A lysine on a β-strand, with a histidine close by, marks the site addressed here on a bacterial toxin 50 domain-containing protein. The binder is a 119-residue nanobody, numbered sequentially like the target rather than by an antibody scheme. All structures and changes in binding are computed predictions, not measurements.

Target: MAPGFPEALSARQSADEAIEAVQAADKAPDTTDATRGFFTPKIEEGKQGKHIPGHNNFMPGKSEFTHPDPQHLVDNFAGTGQPANNVPRGQPGFKERVDFGQIIGNYVDPSTGEKLPTTKGIIHYSKAGVHIVPARP

Starting binder: EVQLLESGGGLVQPGGSLRLSCAASGRTLSNSEVAWFRQAPGKERELVSEIEEDGDTDYADSVKGRFTISRDNSKNTLYLQMNSLKPEDTAVYYCNAMVVVGGSDEFYWGQGTLVTVSS

That lysine, target K95, initially pairs with binder E33 and E50. The acidic CDR2 faces target K47, K50 and K62, CDR3 reaches target R97 and Y107, and framework residues rest on target V87, P88 and P92. Each step applies its swaps to the running best.

## Step 1: positions 33, 54, 107

E33→Q/D54→Y/F107→Y is likely very detrimental to binding relative to the starting design. The variant has no reliable pose. It removes the charges paired with target K95 and K50, a plausible cost, though no swap is isolated.

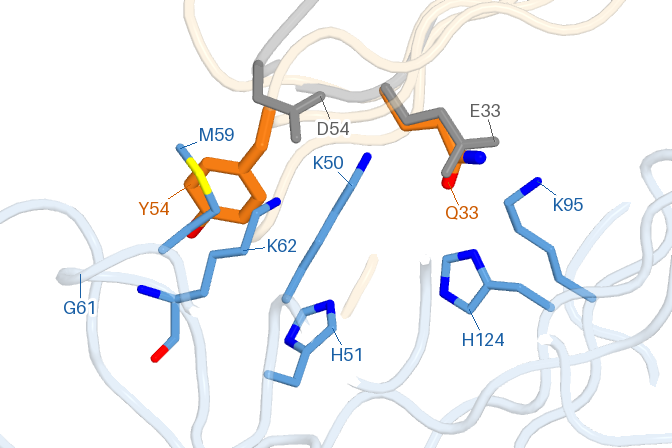
D54→Y/E33→Q overlaid on the earlier pose, with old side chains gray, new ones orange and target residues, including K50, K95 and H124, blue. The close-ups each come from a single predicted structure, whose polar contacts are dashed; the description keeps to bonds found in a majority of the models.

## Step 2: positions 33, 54, 103

Modeling suggests that E33→R/D54→L/G103→A greatly loosens binding. Placement is again uncertain. Arginine would bring a positive charge toward target K95, and leucine cannot keep the salt bridge to target K50, so poorer charge matching may be responsible.

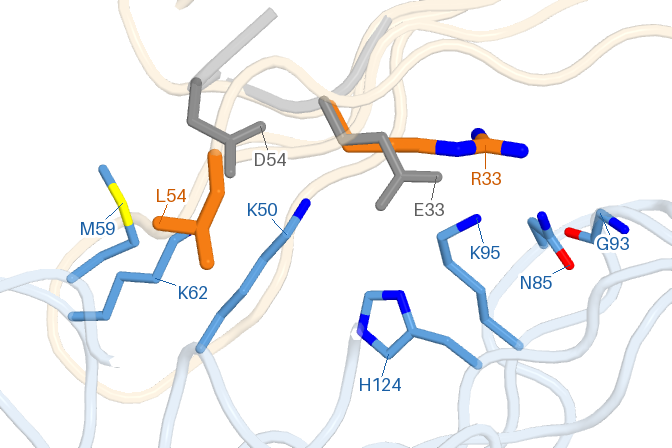
D54→L/E33→R overlaid on the earlier pose, near target K50, M59, K95 and H124.

## Step 3: positions 53, 102, 103

E53→Q/G102→Q/G103→F is predicted to weaken binding. Binder E53 had paired with target K62, G103 had made a backbone hydrogen bond to target Y107, and G102 had no lasting contact. Lost charge or reduced loop flexibility could matter, but no dependable pose distinguishes them.

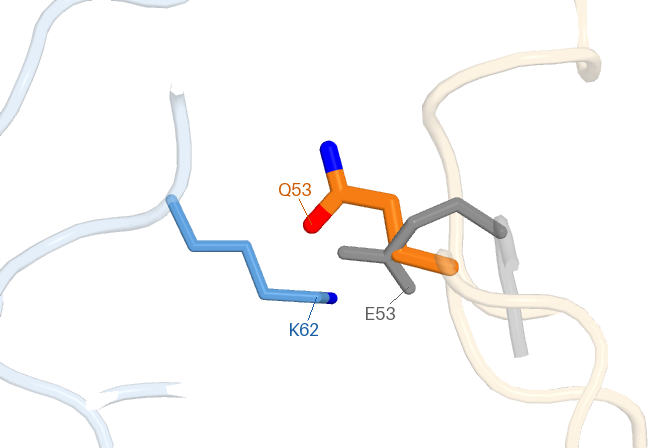
E53→Q overlaid on the earlier pose, beside target K62.

## Step 4: positions 53, 100, 107

The binder with E53→D/V100→E/F107→D is predicted to outbind the starting design by a wide margin and becomes the running best. D53 keeps the salt bridge to target K62. E100 retains valine's contact with target P110 and adds packing and a hydrogen bond with target Y107. Binder D107 gives up phenylalanine's contacts with target A84 and K95, stays against N85 and hydrogen-bonds to the N86 backbone.

Binder R45 also bonds to that backbone, while E50 loses its bridge to target K95 and D56 its packing against target K50. The new polar contacts appear to outweigh these losses.

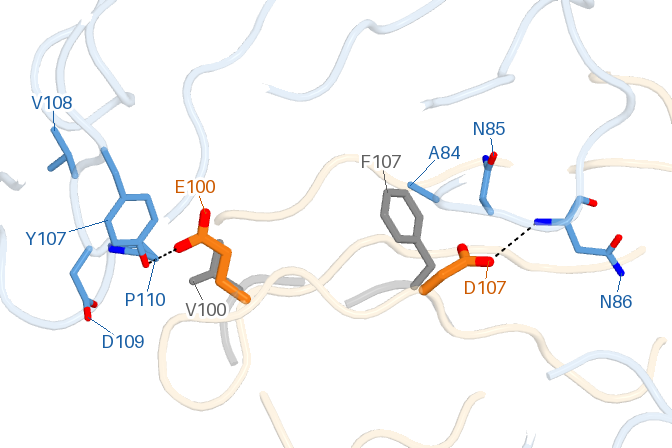
F107→D/V100→E near target N85, N86, Y107 and P110, with the old binder overlaid on the new pose.

## Step 5: positions 100, 107

E100→V/D107→F is likely detrimental to binding relative to the running best. The original packing returns and binder M98 meets target H124, but the pose shifts and the hydrogen bonds to target Y107 and N86 disappear. Because D53 stays, this reversal credits part of the previous gain to E100 and D107 as a pair.

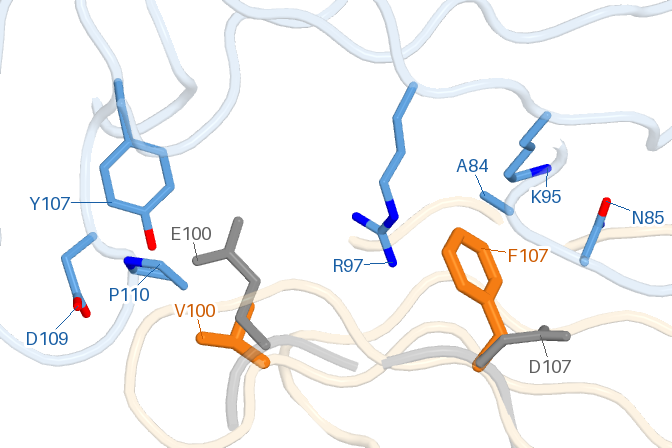
D107→F/E100→V among target A84, N85, K95, Y107 and P110.

## Step 6: position 58

Modeling suggests that D58→L sharply loosens binding. Aspartate had formed a salt bridge with target K47, whereas the leucine variant cannot be placed with confidence. This step alone cannot separate losing the acid from introducing a bulky nonpolar group.

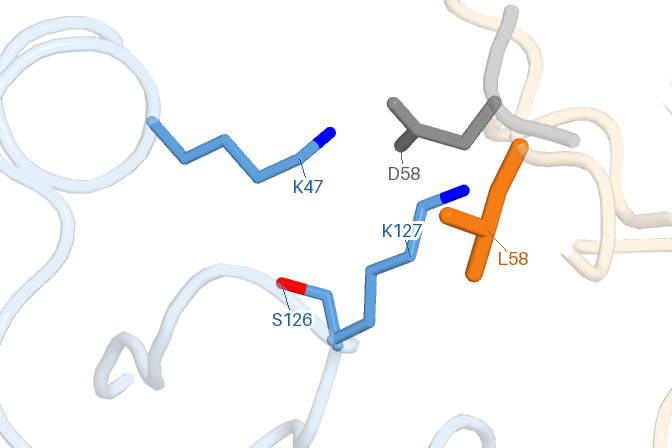
D58→L near target K47, S126 and K127.

## Step 7: positions 52, 58

E52→L/D58→S is expected to weaken binding severely, and no trustworthy pose emerges. Binder E52 had bridged target K47 and K50, and D58 had also paired with K47. Removing both acids plausibly leaves that lysine without a countercharge.

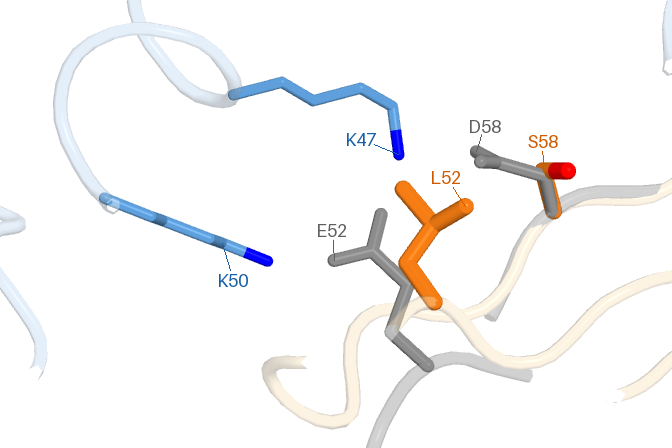
E52→L/D58→S overlaid on the earlier pose, beside target K47 and K50.

## Step 8: position 98

The binder with M98→F is predicted to outbind the running best, and the swap is carried forward. Methionine lay against target A84 and K95; phenylalanine keeps both and reaches N85 and I122. Its broad, rigid ring seems to fill this space better.

Nearby, binder E100 and D105 exchange their hydrogen bonds to target Y107 and R97, respectively, for salt bridges to R97. D105 also settles against target A84.

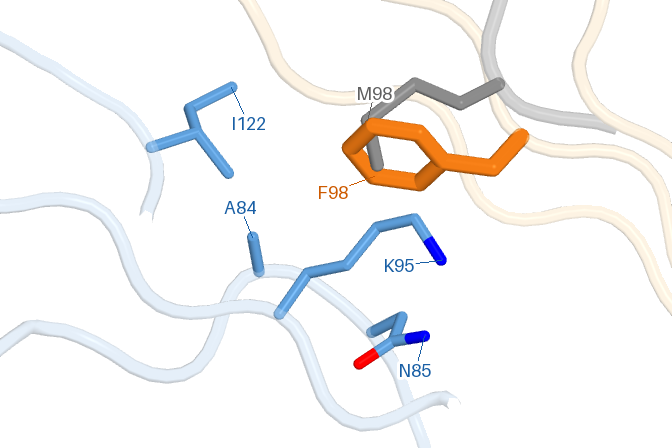
M98→F among target A84, N85, K95 and I122.

## Step 9: position 58

D58→N is likely about neutral for binding and is not kept. Asparagine only grazes target K47, so that salt bridge appears dispensable in this design. The leucine penalty in step 6 may therefore reflect shape or hydrophobicity more than lost charge.

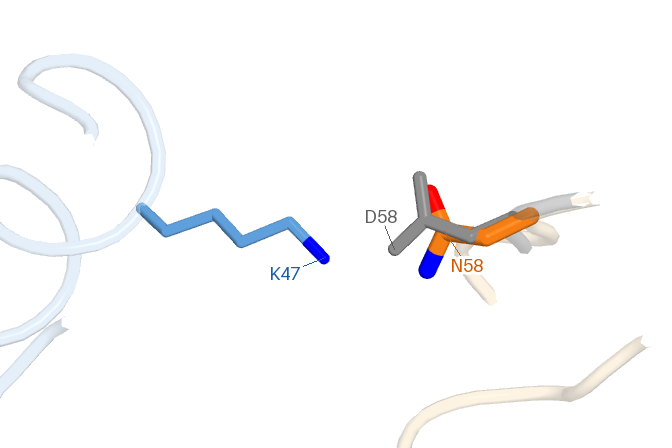
D58→N beside target K47.

## Step 10: position 53

The modeled complex suggests that D53→Y loosens binding. Tyrosine lies against target K62 and hydrogen-bonds to it, replacing aspartate's salt bridge. With no other contact changing, this lysine appears to prefer a charged partner.

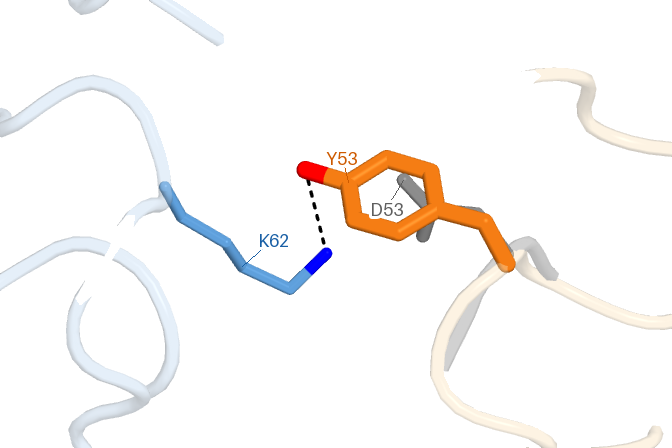
D53→Y beside target K62.

## Step 11: positions 52, 98

E52→R/F98→Q is predicted to weaken binding greatly. Binder R52 finds a salt bridge with target E44, but forfeits those with K47 and K50 and puts like charge near K47. Q98 keeps only target K95 among the ring's former contacts. The pose shifts, breaking the bridges from binder D58 to target K47 and from E100 to target R97. Repulsion and lost packing probably both contribute.

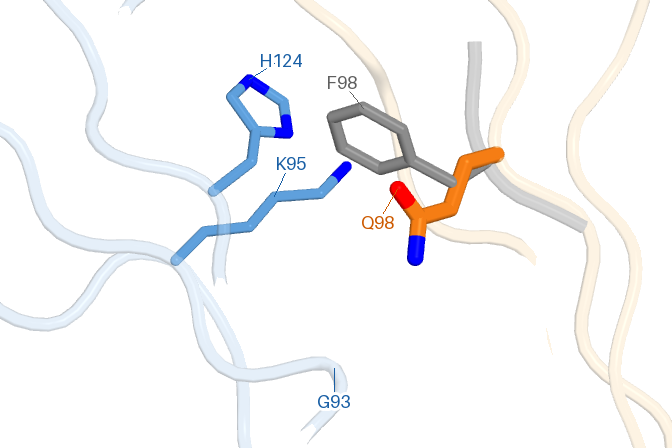
F98→Q near target G93, K95 and H124, with the old binder overlaid on the new pose.

## Step 12: positions 103, 105

The binder with G103→D/D105→Y roughly matches the running best in predicted binding and does not replace it. D103 forms a salt bridge with target R136, which glycine scarcely reached. Y105 leaves target A84 and R97 to rest on I122, while binder E100 trades its R97 bridge for contact with target Y107. Gains and losses seem to cancel.

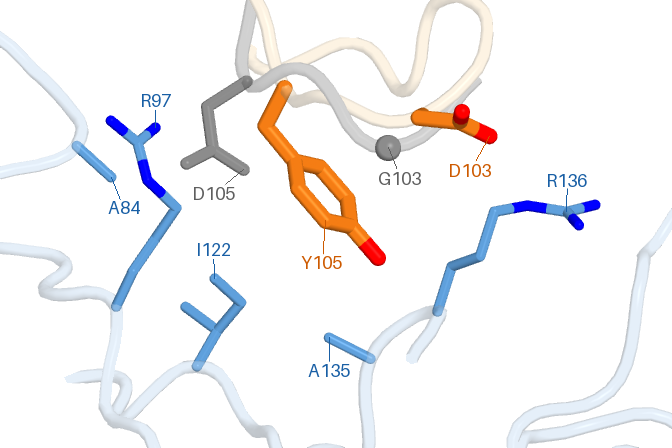
D105→Y/G103→D among target A84, R97, I122 and R136.

## Step 13: positions 100, 107

E100→K/D107→P is likely detrimental to binding. Lysine lies along target Y107 and P110, without glutamate's bridge to R97 or its hydrogen bond to the R136 backbone. Proline touches target A84 and N85 but lacks the hydrogen bond to N86. Binder E106 takes over from D105 in pairing with target R97, apparently too little compensation.

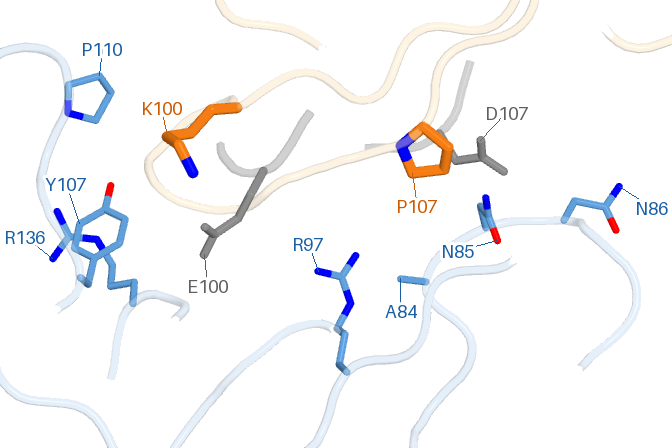
E100→K/D107→P near target N85, N86, R97, Y107 and R136.

## Step 14: positions 54, 56, 105

The modeled complex suggests that D54→E/D56→E/D105→Q leaves binding essentially unchanged, so the running best stands. E54 still pairs with target K50 and K62, and E56 reaches K47 as well as K50. Q105 touches target I122 and makes a backbone hydrogen bond to R97, which loses its bridges to binder positions 100 and 105. The flexible lysines seem to accommodate longer acids.

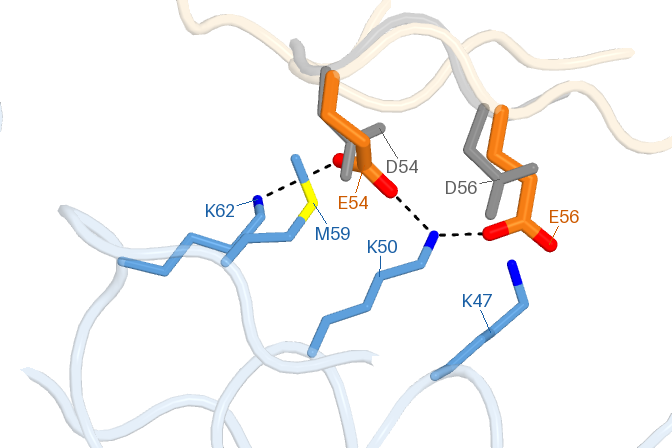
D54→E/D56→E facing target K47, K50, M59 and K62.

## Step 15: position 107

D107→N is predicted to weaken binding. Asparagine still touches target N85 and hydrogen-bonds to N86, though no longer to its backbone. Binder W109 gains a hydrogen bond to target N86, while binder D58 approaches the like charge of target E44. Aspartate's charge or backbone bond may matter, but these small changes explain the result only partly.

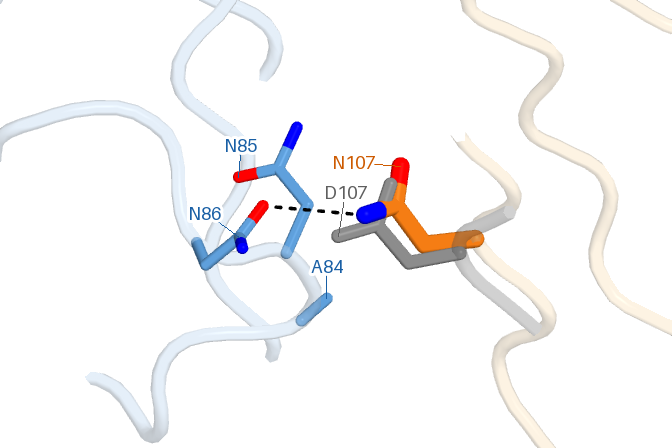
D107→N beside target A84, N85 and N86.

## Step 16: positions 33, 58

The binder with E33→Y/D58→V is predicted to outbind the running best, and both swaps are kept. Y33 replaces a salt bridge to target K95 with packing against K95 and H124. Binder E50 regains its own bridge to K95, giving the lysine both an aromatic neighbor and a countercharge. V58 gives up the bridge to target K47 and hardly reaches it. The contacts point toward tyrosine as the source of the gain, but neither swap is tested alone.

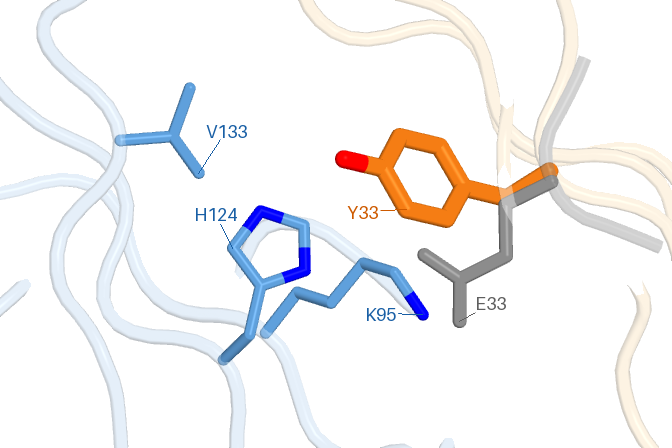
E33→Y near target K95, H124 and V133.

## Step 17: positions 33, 53

Y33→L/D53→E is likely highly detrimental to binding. Leucine all but loses contact with target K95 and H124. E53 retains the bridge to target K62, but binder D54 loses its hold on that lysine, and E100 its bridge to target R97. Both the missing ring and the longer acid may contribute.

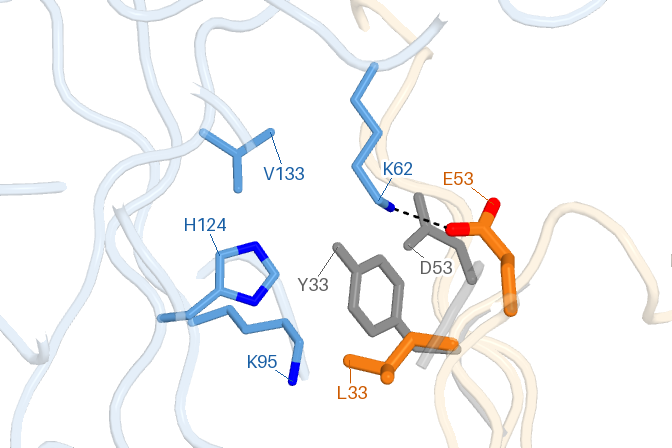
Y33→L/D53→E near target K62, K95, H124 and V133.

## The final design and its interface

The best design comes from step 16 and carries E33→Y/E53→D/D58→V/M98→F/V100→E/F107→D. It is predicted to bind far better than the start, with a confidently modeled interface.

Final binder: EVQLLESGGGLVQPGGSLRLSCAASGRTLSNSYVAWFRQAPGKERELVSEIEDDGDTVYADSVKGRFTISRDNSKNTLYLQMNSLKPEDTAVYYCNAFVEVGGSDEDYWGQGTLVTVSS

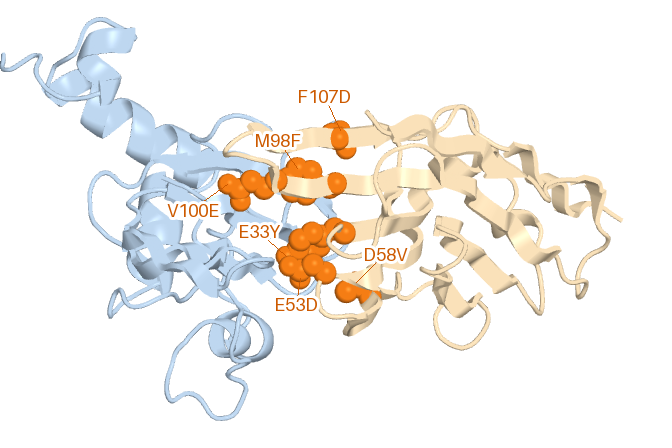
The whole final complex, with the target pale blue, the binder pale orange and side chains that differ from the start as orange spheres.

The predictions favor aromatic packing around target K95, flanked by acids. Binder F98 covers target A84, N85, K95 and I122, while Y33 lies against K95 and H124 and E50 supplies the countercharge. Acids at binder positions 52, 53, 54 and 56 meet target K47, K50 and K62, and either acid length appears acceptable at 54 and 56.

In CDR3, the predictions favor aspartate at 107 for the target N86 backbone, together with glutamate at 100 near target R97 and R136. Binder positions 103 and 105 seem more permissive. Framework F37, E44, R45, L47 and W109 contact the target loop from N86 to P92, though no swap tests them.

The single swaps to avoid are tyrosine at binder position 53, asparagine at 107 and leucine at 58. Position 58 nevertheless accepts asparagine and, alongside Y33, valine, a difference the contacts do not explain. Combined swaps also argue, less directly, against placing positive charges opposite this basic surface, stripping the acid from position 52, or giving up the rings at 33 and 98.